How can an antibody grip a site that combines a strand's backbone, greasy and aromatic side chains, and loops rich in serine and aspartate? Each polar group it buries needs a partner to replace water, and each nonpolar patch needs a matching shape. That is the problem posed by this DUF3168 domain-containing protein from an unclassified Arthrobacter.

Target sequence: MSDALVFPSSRAGLFALIDGTVHEGEPVTACYHLQVDSSASLQGPFPLVHIHGRGGTQGFIDRVERRTIDVYAEGEKAERVLQSITAFICGANIDTPAGFFDSITCDGTPEETDYPSDTLNQATATFMITARPIN

Starting antibody Fv: VH: EVQLLESGGGLVQPGGSLRLSCAASGFTISHYSMNWVRQAPGKGLEWVSSISGRSGSTYYADSLKGRFTISRDNSKNTLYLQMNSLRAEDTAVYYCARGSFNNPAIWGQGTLVTVSS VL: QSVLTQPPSASGTPGQRVTISCTGTSSDIGEDSEVSWYQQLPGTAPKLLIYGEDIFISGVPNRFSGSKSGTSASLAISGLRSEDFADYYCGTYNKRLHRTVFGGGTRLEIK

Here is the predicted structure of the unmutated complex.
């Protein structure tokens, strides 16, 4: 019999909350991995939401995980989509198909970052996800 | 399709000068970092120089600073490397490369520079 | 000039897994750097094979993967095939100094 604590996956939780949802009039596509074509150009469909990052802390009975979300889209849409996602997912007592999370908070304001592309911009934000064990 | 085509290589005497060109197609050169990377015969890859995308800032390997100048002509979508005071150790194939996520990613076929008496 | 350290050669048999190491200083390989890997077939220009751990490049088989720990990075090739015979280079970009550094290269032979 295992004594190890088991926590819900924050990456899977964020994916389940975000993938296919509509922001700024556009359904978004979530991913764990980016795909680039033979010209080293990022493949869509856009808006594309990349969920990655690691880190966090494990307390006595809880875990706080740090995750980064990047949004790729044309023009100012990347930042606006990320702001909409942030408002949509952040909160307390969040139930997802991948598990229950005590809280999701944004660690800073979403911001557009410089991304070398003819057509795309990137926006990025960091989130702290708090969960208790499921066992 | 993204393509890079280097030209301007050839045989030159020590102390001479040469300008390499890299014609870019399929993308806007000023939106990307552009790089020169060289490879001496039988040797590994050596970064030479870069020019930042939108800012246009230039950077050089320490050993080459002052002898080589990277530039671009955005109206011709072309990258250049002006090489002065050439030495035998500059003999190499010179590659033009477009950056992706800050690393050289799309490479041309290279142009051979031979510095010999 | 700074050079990342790679073994000069590596070998394996078809179907096996091989790893190629790339070691640098903390300024070359660290938390803020992404390690790229390049394949150079004889007589050709280098080709980007891997960038970091979570970017997949179209046309590159998923049996190629990269990882990073501390000041070291590794290229792993599973299911070795005869067409994997090539020179492999690692590369990094230093954001503070705005320079790219390459490894010395590893010749991979398939026995």

Numbering runs sequentially along each chain, with binder residues marked heavy or light. All structures and binding effects here are computed, and only experiments could confirm them.

Round 1. Light Asp54 and Phe56 pair their backbones with the target strand at Leu34 and Val36. Both lie against target His33, while Asp54 hydrogen-bonds to His50 and Phe56 touches Gln35. What does light p.Asp54Ser/p.Phe56His do?

Prediction: Computed binding goes down sharply, and the start remains the working design. No reliable pose emerges. Losing the carboxylate near target His50 may matter, but either mutation could be responsible.

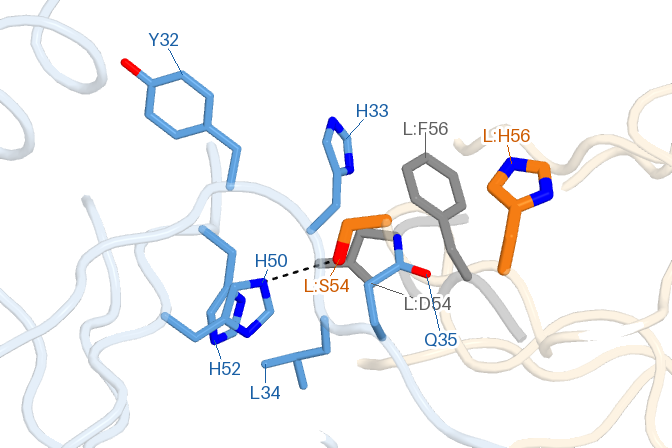
Light p.Asp54Ser/p.Phe56His, with old side chains gray, new ones orange, and target residues including His33, Gln35 and His50 blue. The close-ups each come from a single predicted structure, whose polar contacts are dashed; the text follows the consensus of the predictions, so the two can differ.

Round 2. Heavy Phe27 and Thr28 only graze target Asp118. How does heavy p.Phe27Arg/p.Thr28Arg fare?

Prediction: It ranks far worse and cannot be placed with confidence. A nearby acid does not guarantee a salt bridge, and Phe27 may be supporting the shape of its own loop.

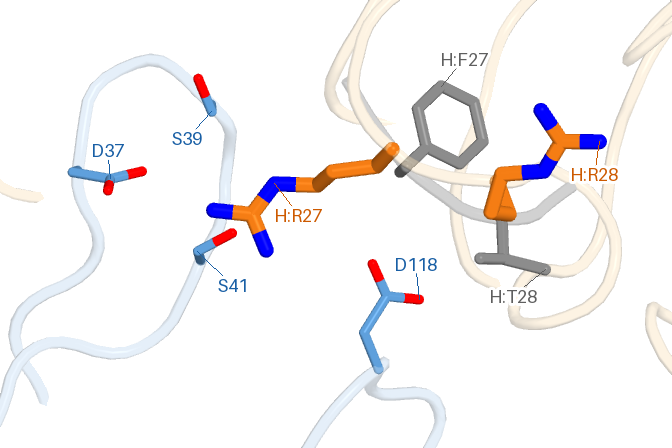
Heavy p.Phe27Arg/p.Thr28Arg, overlaid on the earlier pose near target Ser39 and Asp118.

Round 3. Heavy Phe27 brushes target Asp118, and light Asp54 bonds to target His50. What follows from heavy p.Phe27Leu / light p.Asp54Arg?

Prediction: Predicted affinity is lower. The geometry is uncertain, so a poor fit of arginine beside the target histidines is only a possibility.

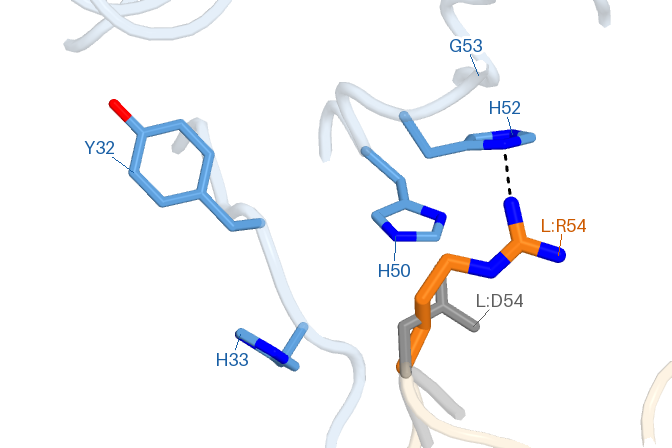
Light p.Asp54Arg near target His33, His50 and His52.

Round 4. Heavy Ser100 bonds to the backbone of target Ala40, heavy Phe101 rests against Leu34 and Tyr115, and light Ser58 pairs backbones with Val36. What about heavy p.Ser100Gly/p.Phe101Tyr / light p.Ser58Pro?

Prediction: The variant is inferior by the score, with no dependable pose. Proline lacks a backbone NH and could disturb strand pairing, though its effect is not isolated.

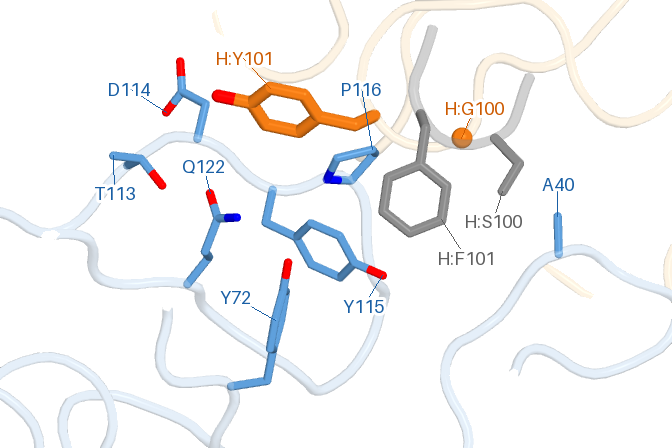
Heavy p.Ser100Gly/p.Phe101Tyr near target Ala40, Tyr72 and Tyr115.

Round 5. Heavy Tyr32 lies on target Pro116 and Ser117, while heavy Ser100 and light Ser58 bond to target backbone. Where does heavy p.Tyr32Leu/p.Ser100Arg / light p.Ser58Asn rank?

Prediction: It ranks worse. Its placement is too uncertain for contacts to explain why.

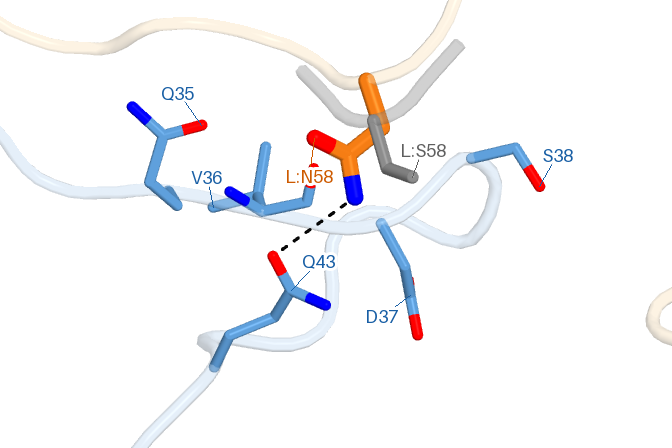
Light p.Ser58Asn near target Val36 and Asp37.

Round 6. Light Asp54 meets target His33, Leu34 and His50, and light Ile57 touches Val36. What happens with light p.Asp54Tyr/p.Ile57Phe?

Prediction: Computed binding goes down, and the pose is unresolved. Two added rings might crowd the paired strands.

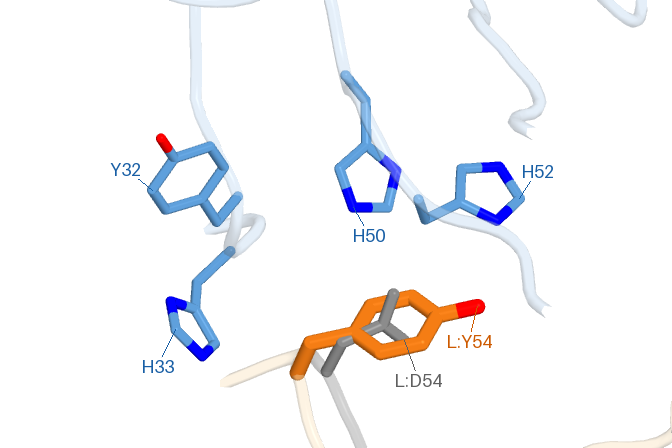
Light p.Asp54Tyr near target His33, His50 and His52.

Round 7. Heavy Tyr32 covers target Pro116 and Ser117, and heavy Ser100 bonds to Ala40. How does heavy p.Tyr32Glu/p.Ser100Thr compare?

Prediction: It ranks about level, so the starting sequence stays. Thr100 keeps a hydroxyl and its bond, while Glu32 only skims target Tyr115 and Pro116. Elsewhere, light Glu31 and Asp32 gain salt bridges to target Arg66 and heavy Phe101 reaches Tyr72, but light Ile57 leaves Val36. Gains and losses plausibly cancel.

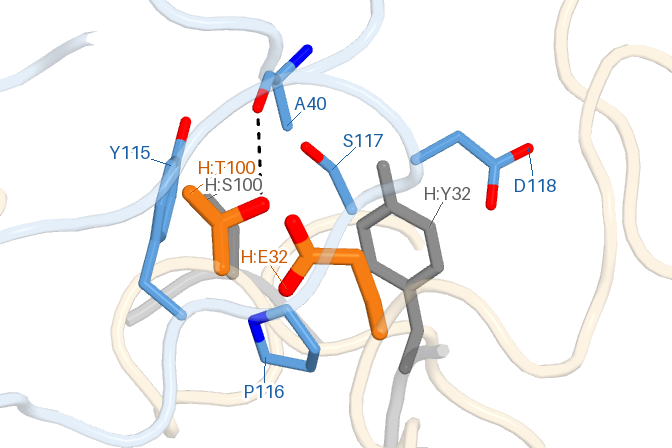
Heavy p.Tyr32Glu/p.Ser100Thr near target Ala40, Tyr115 and Pro116.

Round 8. Heavy Arg98 bonds to the backbone of target Ser39, and light Ile55 nestles against Leu34 and Val36. What does heavy p.Arg98Gly / light p.Ile55Thr bring?

Prediction: Predicted affinity is lower, without a trustworthy structure. Glycine has no side chain to donate a bond, and threonine is smaller and more polar than isoleucine, so either could be costly.

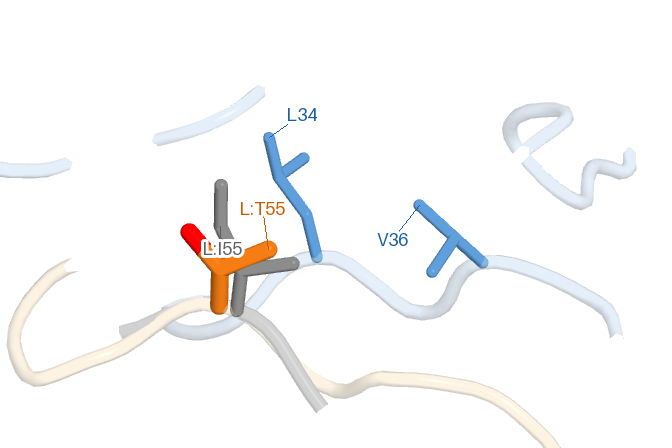
Light p.Ile55Thr, overlaid on the earlier pose near target Leu34 and Val36.

Round 9. Heavy Asn102 and light Tyr93 make no lasting target contact, whereas light Phe56 pairs with the strand and covers target His33 and Gln35. What comes of heavy p.Asn102Gly / light p.Phe56Glu/p.Tyr93Lys?

Prediction: Computed binding goes up greatly, and this becomes the working design. Light Glu56 keeps the backbone pairing and adds a hydrogen bond to target Gln35, while light Lys93 finds no steady partner. Target Asp114 now bonds with heavy Ser33 and the backbone of heavy Gly102, and heavy Arg54 bonds to target Tyr115. Heavy Ser100 loses its Ala40 bond, and Phe101 its Tyr115 contact. Glycine may let the heavy loops settle around Asp114, but the credit cannot be divided among the mutations.

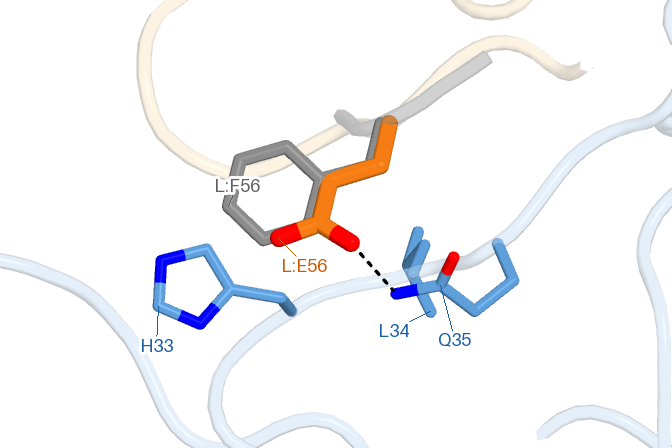
Light p.Phe56Glu near target His33, Leu34 and Gln35.

Round 10. Heavy Tyr32 now leans on target Tyr115, heavy Gly99 grazes Asp114, and light Asp54 pairs with Leu34 and touches His50. How does heavy p.Tyr32Lys/p.Gly99Asn / light p.Asp54Met perform?

Prediction: It is far inferior by the score, although Lys32 forms a salt bridge with target Asp118. Asn99 brushes target Pro116, and Met54 keeps its backbone bond but trades His50 for His33. Heavy Thr28 and Ser33 lose backbone bonds to target Asp118 and Asp114, respectively. These losses may outweigh the new charge pair.

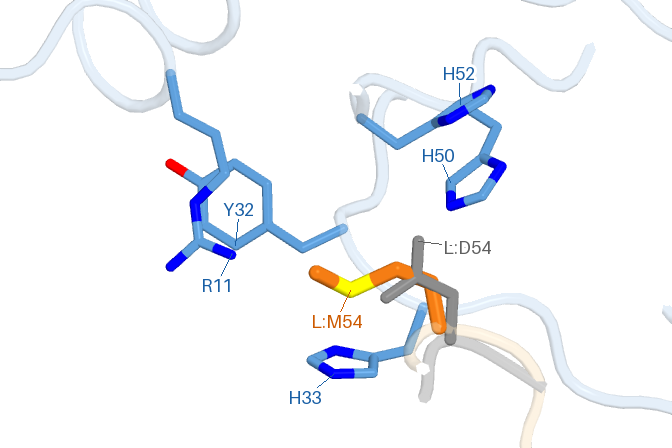
Light p.Asp54Met near target His33, His50 and His52.

Round 11. Neither light Glu34 nor light Arg96 touches the target consistently. What is the effect of light p.Glu34Arg/p.Arg96Ala?

Prediction: Predicted affinity is higher, and both mutations are kept. Arg34 lightly contacts target Leu34, His50, His52 and Asp70, Ala96 has no steady contact, and heavy Ser55 loses a bond to target Glu112. A positive charge near Asp70 might help, but such faint contacts explain little.

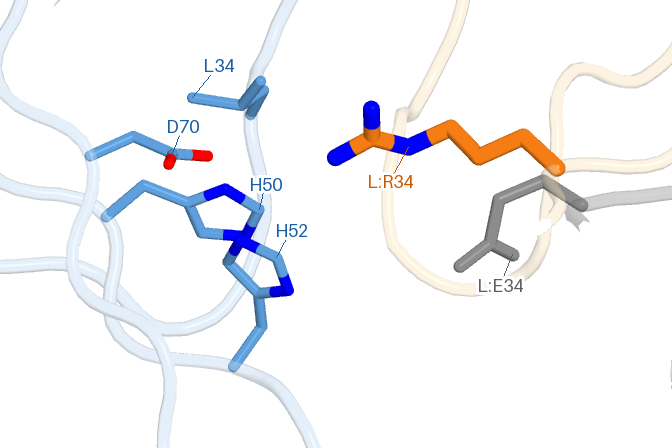
Light p.Glu34Arg near target Leu34, His50, His52 and Asp70.

Round 12. Heavy Ser100 now just reaches target Ala40, and heavy Ile106 sits against Ser39 and Ala40. Where does heavy p.Ser100Leu/p.Ile106Met land?

Prediction: It ranks better and becomes the working design. Leu100 skims target Val36, Ala40 and Asp114, while Met106 rests on Ser39. Heavy Arg98 adds a bond to target Ser41, and light Glu56 gains contact with His33. The pair may help indirectly, by adjusting how neighboring residues sit.

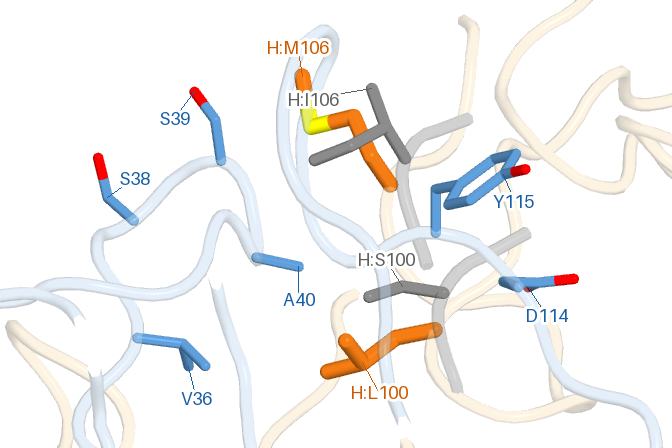
Heavy p.Ser100Leu/p.Ile106Met near target Val36, Ser39, Ala40 and Asp114.

Round 13. Heavy Phe101 fits against target Leu34 and Tyr72, and light Arg34 grazes His50 and His52. What results from heavy p.Phe101Tyr / light p.Arg34Tyr?

Prediction: Computed binding goes down steeply. Tyr101 hydrogen-bonds to target Tyr72 in place of the earlier packing, and Tyr34 scarcely reaches His52. The hydroxyl may be unwelcome in a nonpolar spot, or the light chain's lost charge may matter.

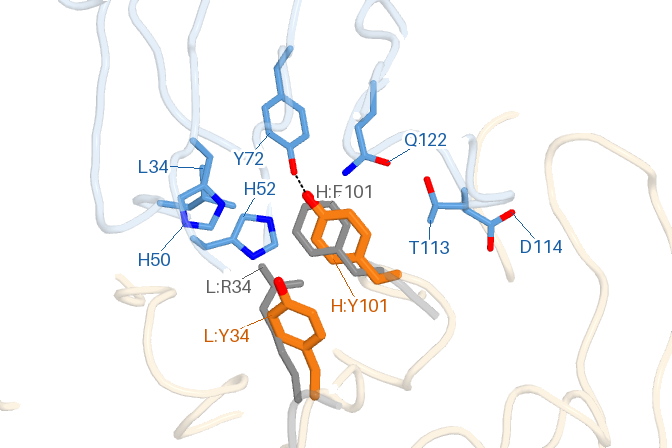
Heavy p.Phe101Tyr / light p.Arg34Tyr near target Leu34, His52 and Tyr72.

Round 14. Heavy Tyr32 covers target Pro116 and Ser117 and bonds to the Asp118 backbone, while heavy Arg98 bonds to Ser39 and Ser41. How does heavy p.Tyr32Asp/p.Arg98Tyr fare?

Prediction: It ranks worse. Asp32 contacts target Tyr115 and Pro116, and Tyr98 contacts Ala40 and Pro116, but neither keeps the old hydrogen bonds. Heavy Ser33 also loses its backbone bond to target Asp114. Packing seems an inadequate substitute along these polar loops.

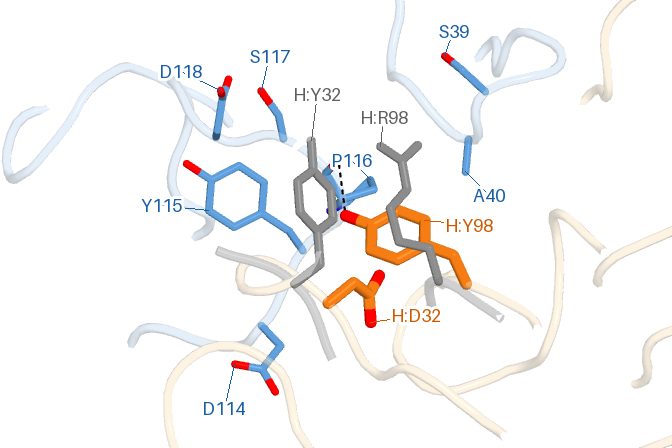
Heavy p.Tyr32Asp/p.Arg98Tyr near target Ser39, Ala40, Pro116 and Asp118.

Round 15. Heavy Ser55 brushes target Glu112, and light Asp54 pairs with Leu34 and touches His50. What does heavy p.Ser55Gly / light p.Asp54Phe do?

Prediction: Predicted affinity is much lower. Gly55 has no stable contact, and Phe54, like methionine earlier, keeps the backbone bond but exchanges target His50 for His33. Heavy Ser33 loses its bonds to target Asp114, suggesting a wider disturbance that either mutation could cause.

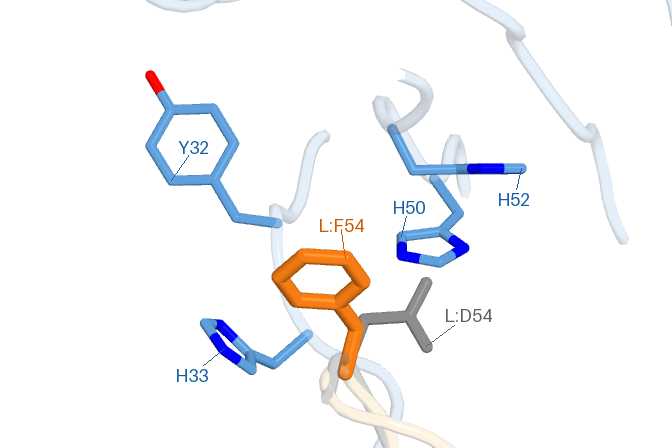
Light p.Asp54Phe near target His33, His50 and His52.

The best design overall comes from round 12 and ranks far better than the start, with a confidently modelled interface. It carries heavy p.Ser100Leu/p.Asn102Gly/p.Ile106Met / light p.Glu34Arg/p.Phe56Glu/p.Tyr93Lys/p.Arg96Ala.

Final sequences: VH: EVQLLESGGGLVQPGGSLRLSCAASGFTISHYSMNWVRQAPGKGLEWVSSISGRSGSTYYADSLKGRFTISRDNSKNTLYLQMNSLRAEDTAVYYCARGLFGNPAMWGQGTLVTVSS VL: QSVLTQPPSASGTPGQRVTISCTGTSSDIGEDSRVSWYQQLPGTAPKLLIYGEDIEISGVPNRFSGSKSGTSASLAISGLRSEDFADYYCGTKNKALHRTVFGGGTRLEIK

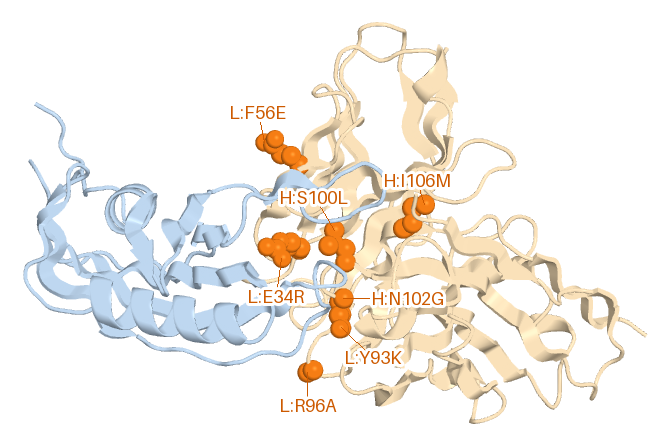
The final complex, with the target pale blue, the binder pale orange, and side chains that differ from the start as orange spheres.

The predictions favor a binder whose light residues 54 to 58 pair backbones with target Leu34 and Val36. That segment suits aspartate at 54 beside target His50, nonpolar isoleucines at 55 and 57, and glutamate at 56 as a partner for target Gln35. On the heavy chain, they favor a plain aromatic ring at 101 against target Leu34 and Tyr72, with hydrogen-bonding groups around it: Arg98 for target Ser39 and Ser41, Ser33 for Asp114, Arg54 for Tyr115, and Thr28, His31 and Tyr32 for Asp118. Light Glu31 adds a salt bridge to target Arg66. Heavy Leu100, Gly102 and Met106 and light Arg34 are also favored, though every mutation is judged only in combination.

With that same caveat, the predictions argue against replacing light Asp54, heavy Phe27 or heavy Arg98, adding a hydroxyl to heavy Phe101, or gaining a salt bridge at the expense of existing backbone hydrogen bonds.